A nanobody against the helical face of a histidine kinase

The starting design was a nanobody lying across a helical surface of its target, a histidine kinase from Verrucomicrobiota, or possibly one domain of it. Structures and changes in binding alike came from computed models, and none was measured.

Target sequence: MEKKEAIDQIMSHCRDIASKVTSLHQLSPKLNDPAAHGEIIKALFELTKNVEVVKKQVMKSQKRDESPEM

Starting nanobody: QVQLQESGGGLVQAGGSLRLSCAASGSSRIPDGMGWYRQAPGKQRELVAVIILGSIIQADSVKGRFTISRDNAKNTVYLQMDSLRPEDTAVYYCNAFLSGEPPKQYWGQGTQVTVSS

Co-folded model of the target and the binder:
Amino acid sequence: MEKKEAIDQIMSHCRDIASKVTSLHQLSPKLNDPAAHGEIIKALFELTKNVEVVKKQVMKSQKRDESPEM
Amino acid sequence: QVQLQESGGGLVQAGGSLRLSCAASGSSRIPDGMGWYRQAPGKQRELVAVIILGSIIQADSVKGRFTISRDNAKNTVYLQMDSLRPEDTAVYYCNAFLSGEPPKQYWGQGTQVTVSS
């Protein structure tokens, strides 16, 4: 697998995770448990933040390949 | 402590538009996430849209109608609400999230949005 293809697949999986996070946000209130709902919201925000970190590292790696050597 | 001040709610006819704003103050740094939840009478608070770093998480029921944006210089999040429907009637709450150990979450007092048929 080439690096470009791996980057595309990582980004695709990151989008799928974001879609599932949206679904979890929408299901959480159906527990009818405000304490659990509050904790789940915090955890989902941490998940989303960490997915953004993955995406950032992938883009940094791609930019290093494209930058002139100093 | 982070303090959140919402504005922009009100009464509007179906098909109309409103823009909500929420300014954050008292934070030592820009929150990692900001956004909006809403609560209709007799229902639990539900997601509308949030921006976390560069990612937008948005409820399916508002896709294509609501647009979330953020101005980091003003530490403010906006919700542009177009094509409003009576079922969008709710108190809209601003939310701010700071990642950490422990993570911290703050809520505004809410702004009423009422959409008449």
């Amino acid at each position: 697998m080439e690096k470009k293809e791996a980057i595309d697949q990582i980004m695709s999986h990151c989008r799928d995770i974001a879609s599932k996070v949206t679904s979890l946000h929408q299901l959480s209130p159906k527990l009818n448990d405000p304490a659990a709902h509050g904790e789940i919201i915090k955890a989902l925000f941490e998940l989303t933040k960490n997915v953004e970190v993955v995406k950032k590292q992938v883009m940094k790696s791609q930019k290093r390949d494209e930058s002139p050597e100093m | 402590q982070v303090q959140l001040q919402e504005s922009g709610g009100g009464l509007v006819q179906a098909g109309g538009s409103l823009r909500l704003s929420c300014a954050a103050s008292g934070s030592s740094r820009i929150p990692d996430g900001m956004g909006w939840y809403r609560q209709a009478p007799g229902k639990q608070r539900e997601l509308v849209a949030v921006i976390i770093l560069g990612s937008i998480i948005q409820a399916d029921s508002v896709k294509g109608r609501f647009t979330i944006s953020r101005d980091n210089a003003k530490n403010t999040v906006y919700l542009q609400m177009d094509s409003l429907r009576p079922e969008d009637t709710a108190v809209y709450y601003c939310n701010a999230f700071l990642s950490g150990e422990p993570p911290k979450q703050y809520w505004g007092q809410g702004t009423q949005v009422t959409v008449s048929s």

Numbering runs sequentially along each chain, without an antibody scheme, and all edits were to the nanobody. Its Tyr37, Val50, Ile52, Asn95 and Phe97 gathered around target Phe45. CDR2 reached along the helix to target Thr48, Lys49 and Glu52, while CDR3 met target Lys42, Glu46 and Lys49. The framework also leaned on target His25, Gln26 and Pro29.

Trial 1 combined p.Ser55Thr and p.Lys104Leu, and predicted binding was stronger. In CDR2, Thr55 kept the serine's hydrogen bond to target Glu52, added one to target Lys55 and packed against target Thr48, plausibly helped by its extra methyl group. Position 104 in CDR3 had no lasting contact either way, though its contribution could not be excluded. Both edits were kept.

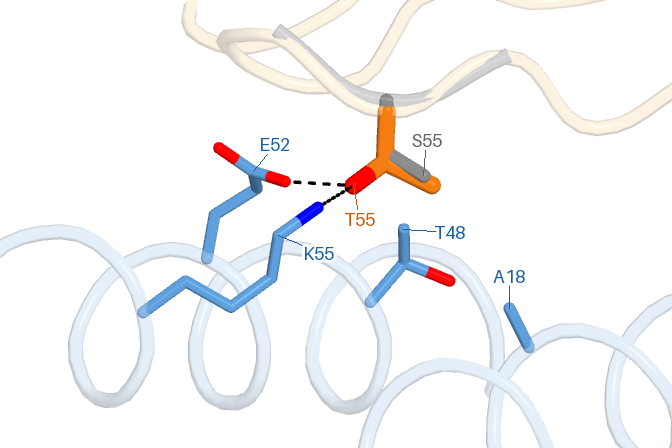
The p.Ser55Thr edit near target Thr48, Glu52 and Lys55, with the old side chain gray, the new one orange and target residues blue. Only one of the repeated predictions is pictured each time, with dashes for its possible hydrogen bonds; only those that persist from model to model count as bonds in the text.

Trial 2, with p.Val50Ile, p.Ile52Leu, p.Leu53Val and p.Gln105Lys, was computed to be highly unfavorable and gave no reliable pose. The three CDR2 residues had covered the target from Phe45 to Glu52, and Gln105 had rested on target Lys42. Reshaping that greasy patch or placing lysine beside lysine could each have hurt.

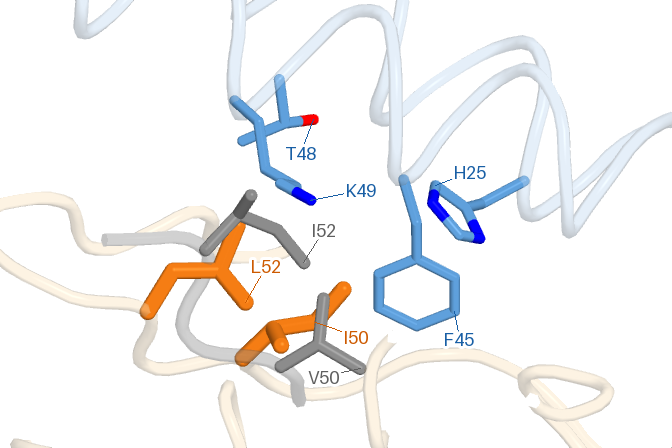
The p.Ile52Leu and p.Val50Ile edits with target His25, Phe45, Thr48 and Lys49.

In trial 3, p.Leu53Lys and p.Gln58Tyr made predicted binding much weaker, and the nanobody could not be placed with confidence. Leu53 had packed on target Lys49 and Glu52, whereas Gln58 only grazed target Thr22. A lysine at 53 might pair with the glutamate, but it would also face the target's own lysines.

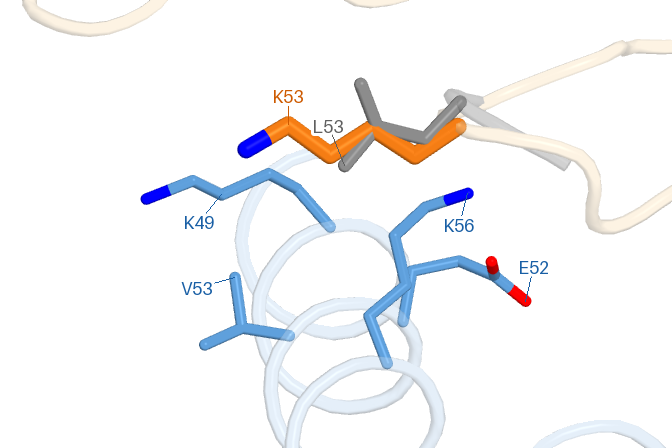
The p.Leu53Lys edit, laid onto the earlier pose, near target Lys49, Glu52 and Lys56.

Trial 4 introduced p.Leu53His and p.Ser99His, which were predicted to destabilize the complex greatly, leaving the pose uncertain. In CDR3, Ser99 had hydrogen-bonded to target Glu46 and lain against target Lys49. A rigid imidazole may have fitted poorly there, in place of Leu53, or at both sites.

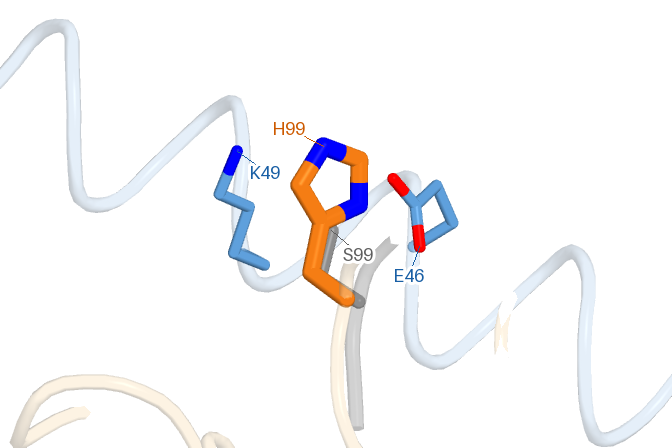
The p.Ser99His edit, laid onto the earlier pose, beside target Glu46 and Lys49.

For trial 5, the CDR3 edits p.Phe97Tyr and p.Gln105Leu were computed to be favorable. Tyr97 kept a ring on target Phe45 and gained a hydrogen bond to target Glu46, a natural use for a hydroxyl where a nonpolar patch borders an acid. Leu105 lost the glutamine's contact with target Lys42. Elsewhere, nanobody Asp32 formed a salt bridge to target Lys49, while Tyr37 slipped off target Ile41 and Phe45. The pair was carried forward.

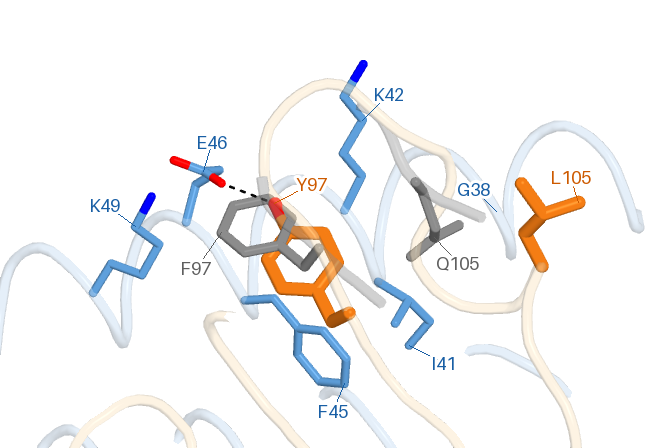
The p.Phe97Tyr and p.Gln105Leu edits with target Ile41, Lys42, Phe45 and Glu46.

Trial 6 made p.Ile52Val and p.Gly54Glu in CDR2, and they were predicted to stabilize the complex. The smaller Val52 still reached target Phe45, Thr48 and Lys49. Glu54 gave up a backbone hydrogen bond to target Glu52 and brought a like charge close to it, so the local contacts did not explain the gain. Nanobody Tyr37 returned to target Ile41, perhaps reflecting a small reseating. Both edits joined the best design so far.

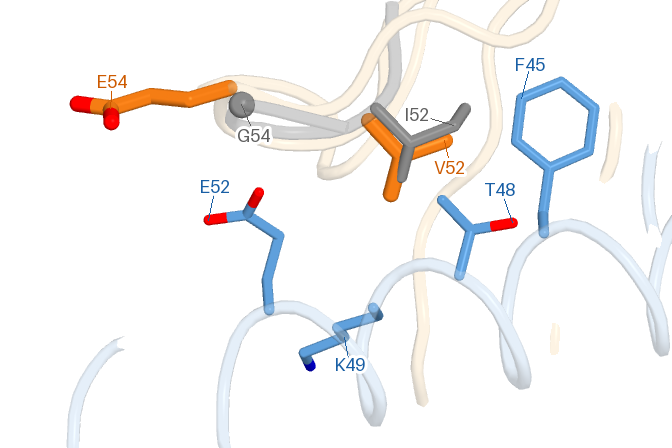
The p.Ile52Val and p.Gly54Glu edits with target Phe45, Thr48, Lys49 and Glu52.

With p.Gly33Ser and p.Leu53Gly in trial 7, predicted binding was much weaker. Ser33 in CDR1 only brushed target Phe45, as the glycine had, and Gly53 lost most of the leucine's contact with target Glu52. Hydrogen bonds from nanobody Thr55 to target Lys55 and from Asp60 to target Gln26 also went. The cost could have come from lost packing or from a hydroxyl beside the aromatic ring.

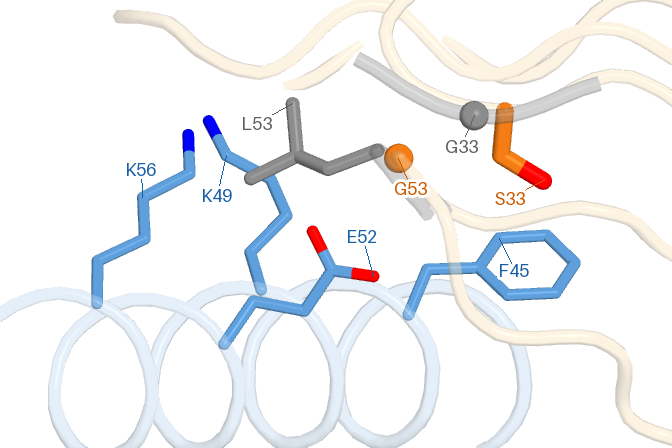
The p.Leu53Gly and p.Gly33Ser edits near target Phe45, Lys49 and Glu52.

Trial 8 paired p.Thr55Tyr with p.Ser99Lys and was computed to be very unfavorable, with no dependable pose. Thr55 had hydrogen-bonded to target Glu52 and Lys55, and Ser99 by then to target Glu46 and Lys49. Much longer side chains probably could not reproduce such short-range bonds.

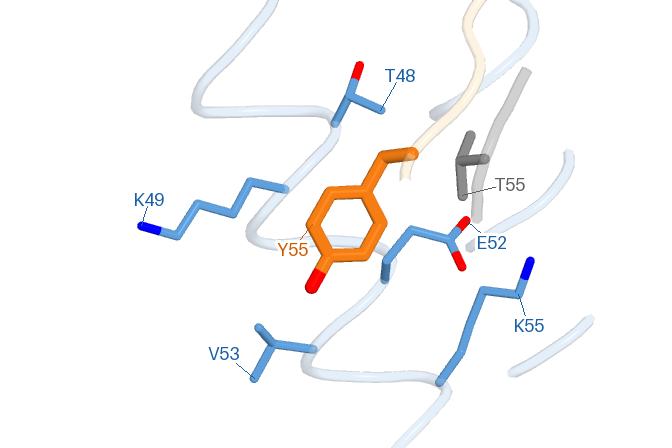
The p.Thr55Tyr edit near target Thr48, Glu52 and Lys55.

In trial 9, p.Glu54Asp and p.Tyr97His were predicted to destabilize the complex severely. Asp54 left a negative charge near target Glu52, just as before. His97 still touched target Phe45 but lost the tyrosine's packing on target Lys42 and Glu46 and its hydrogen bond to the latter. That made the shorter ring the likelier cause, although it was not tested alone.

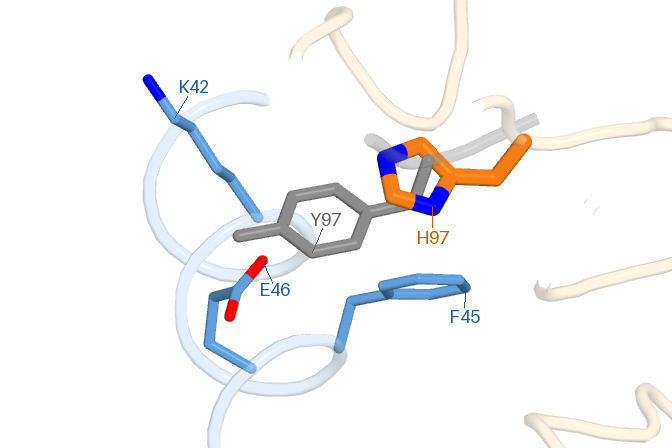
The p.Tyr97His edit beside target Lys42, Phe45 and Glu46.

Trial 10 tried p.Leu53Gly with p.Ser99Thr, and predicted binding was essentially unchanged, so neither was adopted. Thr99 held the hydrogen bond to target Glu46 but dropped the one to target Lys49. Gly53 again made little contact with target Glu52, while nanobody Glu54 gained a backbone bond to it. Glycine was thus tolerable at 53 here, shifting suspicion for trial 7 toward Ser33.

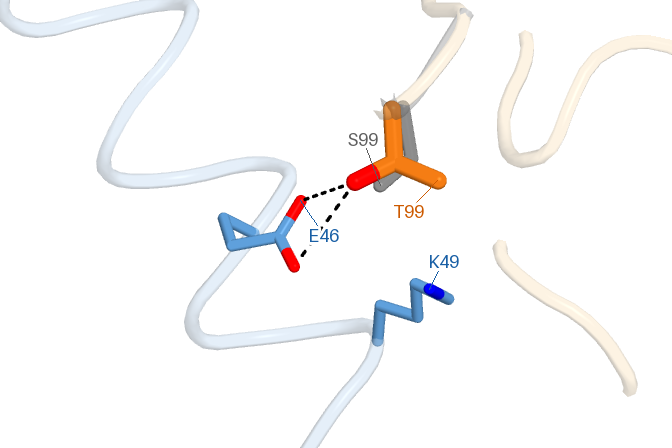
The p.Ser99Thr edit beside target Glu46 and Lys49.

Trial 11 brought together p.Ser28Gly, p.Gly33Ala, p.Gln58Tyr and p.Ser99Gly, and the set was computed to be favorable. Ala33 packed on target Phe45, its methyl suiting a ring that glycine had hardly reached. Gly99 surrendered the serine's hydrogen bonds to target Glu46 and Lys49, which were evidently dispensable in this combination. Position 28 stayed clear of the target, and Tyr58 merely skimmed target Thr22. The alanine offered the simplest explanation, but no edit was isolated, and all four were retained.

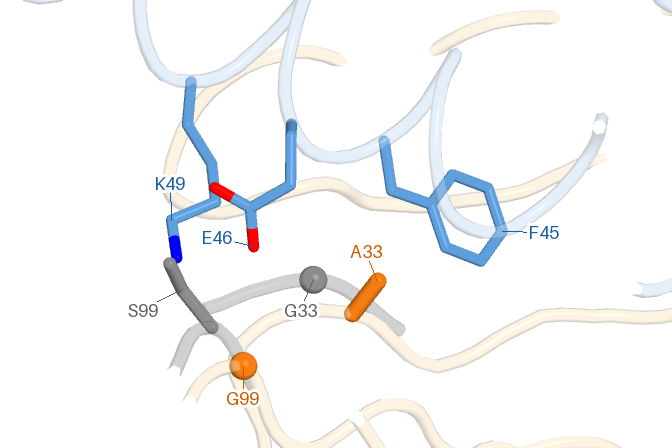
The p.Ser99Gly and p.Gly33Ala edits with target Phe45, Glu46 and Lys49.

The CDR2 edits of trial 12, p.Val52Thr and p.Ala59Asp, left predicted binding far weaker and the pose unresolved. Val52 had packed on target Phe45 and Thr48, and threonine, though similar in shape, would put a hydroxyl into that largely nonpolar contact. Asp59 added a charge where alanine had scarcely touched target Gln26.

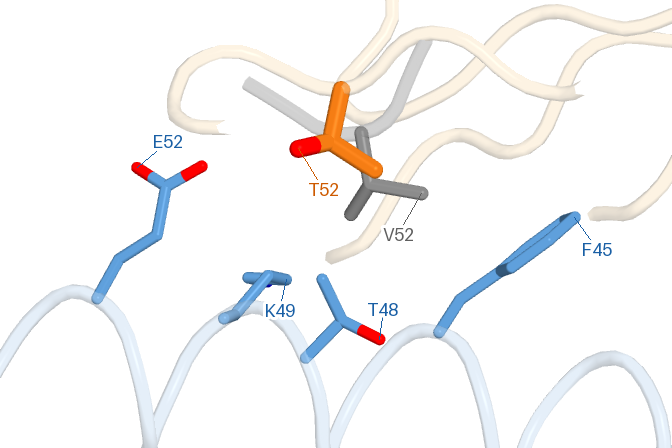
The p.Val52Thr edit, laid onto the earlier pose, near target Phe45 and Thr48.

In trial 13, p.Gly28Ser and p.Leu53Val were computed to be about neutral and were not kept. Position 28 again made no lasting contact. Val53 stayed on target Glu52 but no longer reached target Lys49, further suggesting that the leucine's full length mattered little.

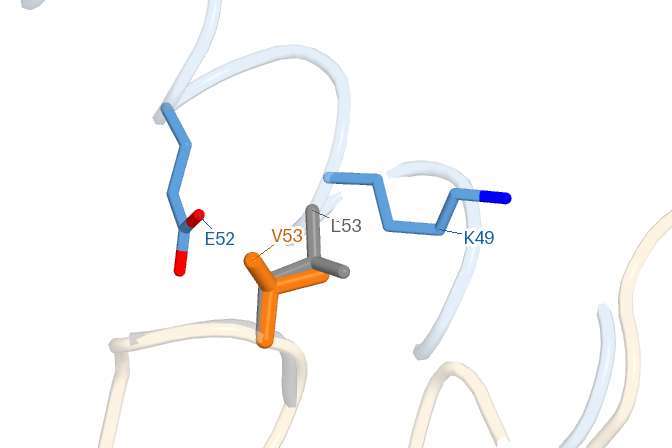
The p.Leu53Val edit beside target Lys49 and Glu52.

Trial 14 made p.Ala59Val and p.Gly99Leu, and predicted binding was weaker. Both larger side chains gained packing, Val59 on target Gln26 and Leu99 on target Glu46 and Lys49. However, nanobody Asp32 lost its salt bridge to target Lys49. The leucine may have crowded it out, trading a charge pair for greasy contact with charged residues.

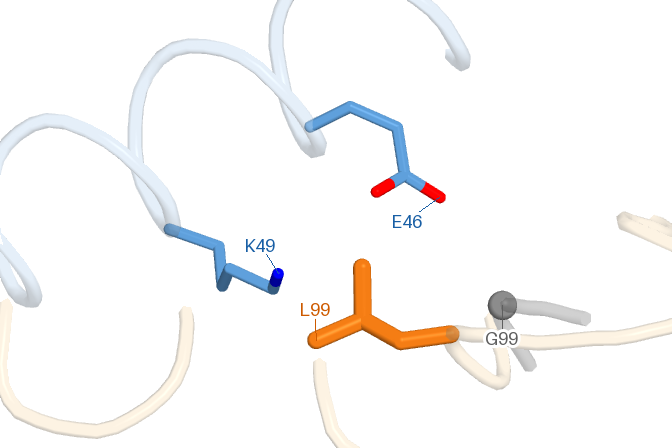
The p.Gly99Leu edit beside target Glu46 and Lys49.

For trial 15, p.Asp32Gly and p.Val52Ile were predicted to destabilize the complex markedly. Gly32 relieved a like-charge approach to target Glu46 but removed the salt bridge to target Lys49. Ile52 added packing on that lysine while keeping target Phase45 and Thr48 covered. The missing bridge was a plausible cause, though the larger isoleucine could have contributed.

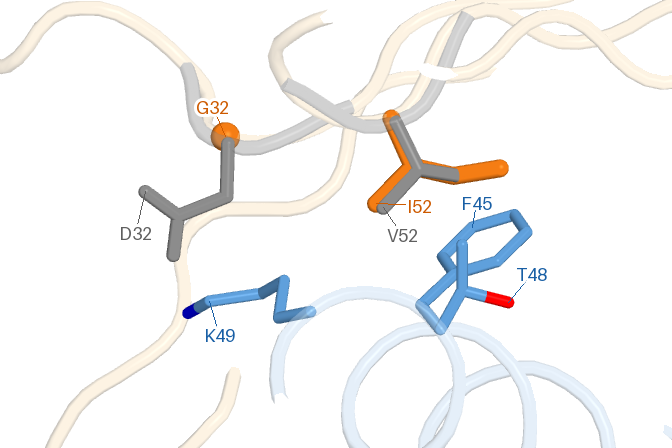
The p.Val52Ile and p.Asp32Gly edits with target Phe45, Thr48 and Lys49.

Trial 16, with p.Tyr97Pro and p.Gly99Glu, was computed to be strongly unfavorable. Pro97 still touched target Lys42 and Phe45 but lost hold of target Glu46, and proline would also constrain the CDR3 backbone. Glu99 found no stable partner, perhaps repelled by that same target glutamate. Nanobody Asp32 also stopped packing on target Lys49.

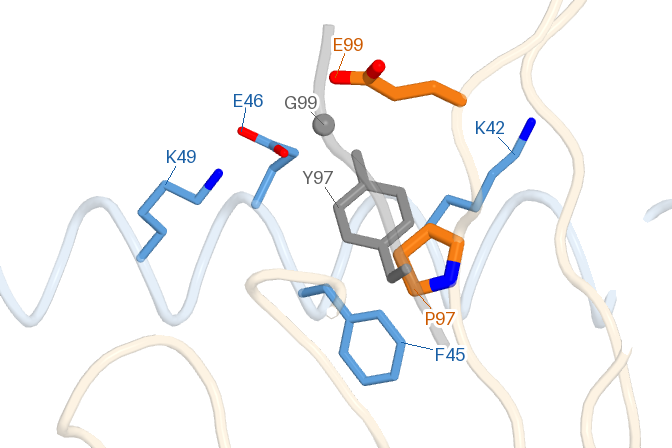
The p.Tyr97Pro and p.Gly99Glu edits with target Lys42, Phe45, Glu46 and Lys49.

In trial 17, p.Val52Ile, p.Thr55Ser, p.Ile57Leu and p.Leu105Gln gave much weaker predicted binding. Ile52 touched the same residues as valine. Ser55 kept its bonds to target Glu52 but left target Thr48, and Leu57 made only glancing contacts where isoleucine had packed on target Thr22. Gln105 kept target Lys42 but lost target Ile41, both of which Leu105 had come to cover. Several small packing losses may have added up.

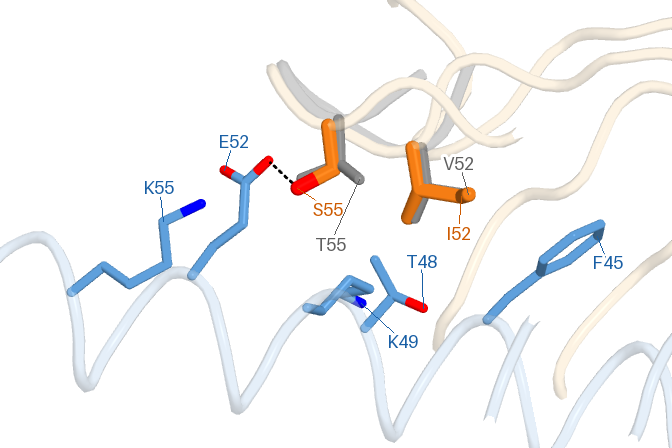
The p.Val52Ile and p.Thr55Ser edits with target Phe45, Thr48, Lys49 and Glu52.

Trial 18 combined p.Tyr97Leu and p.Leu105Thr, which were predicted to destabilize the complex greatly and yielded no trustworthy pose. Tyr97 had spanned target Lys42, Phe45 and Glu46, with Leu105 alongside on target Ile41 and Lys42. Leucine at 97 offered neither ring nor hydroxyl, and threonine at 105 less nonpolar surface, so CDR3 may have lost its footing.

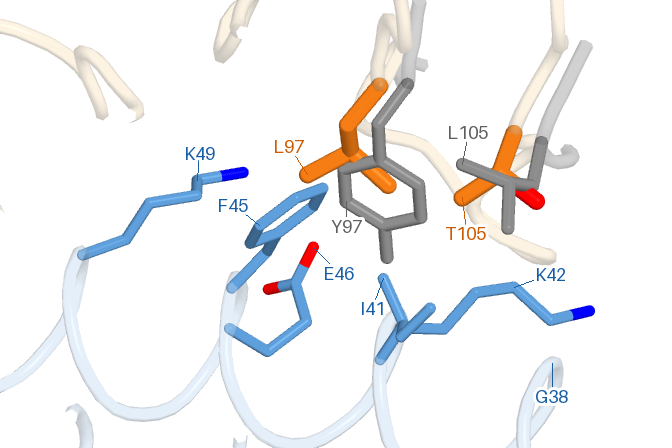
The p.Tyr97Leu and p.Leu105Thr edits with target Ile41, Lys42, Phe45 and Glu46.

The best design overall came from trial 11 and included the edits of trials 1, 5 and 6. Its interface was modelled with confidence, and its predicted binding was far stronger than at the start.

Final nanobody: QVQLQESGGGLVQAGGSLRLSCAASGSGRIPDAMGWYRQAPGKQRELVAVIVLETIIYADSVKGRFTISRDNAKNTVYLQMDSLRPEDTAVYYCNAYLGGEPPLLYWGQGTQVTVSS

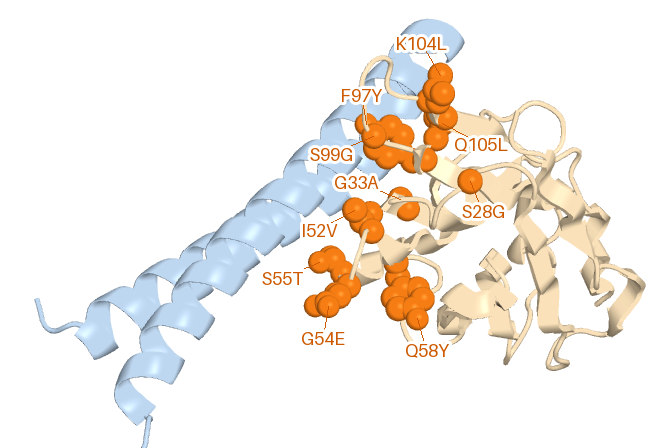
The whole final complex, with the target pale blue, the nanobody pale orange and side chains that differ from the start as orange spheres.

The predictions favored a nanobody that surrounded target Phe45 with compact nonpolar side chains, Ala33, Val50 and Val52, and with the ring of Tyr97, whose hydroxyl reached target Glu46. Around that center they favored Asp32 paired with target Lys49, Thr55 packing on target Thr48 and bonding to target Glu52, Ile57 on target Thr22, and Leu105 on target Ile41 and Lys42. Framework contacts with target His25, Gln26 and Pro29 completed the interface.

Position 99 was best kept small, as glycine, serine or threonine, while position 53 tolerated leucine, valine or glycine. Since edits always came in groups, the warnings remain inferences. The predictions argued against a hydroxyl at 33 or 52, lysine or histidine at 53, bulk at 55 or 99, loss of the acid at 32, and histidine, proline or leucine at 97.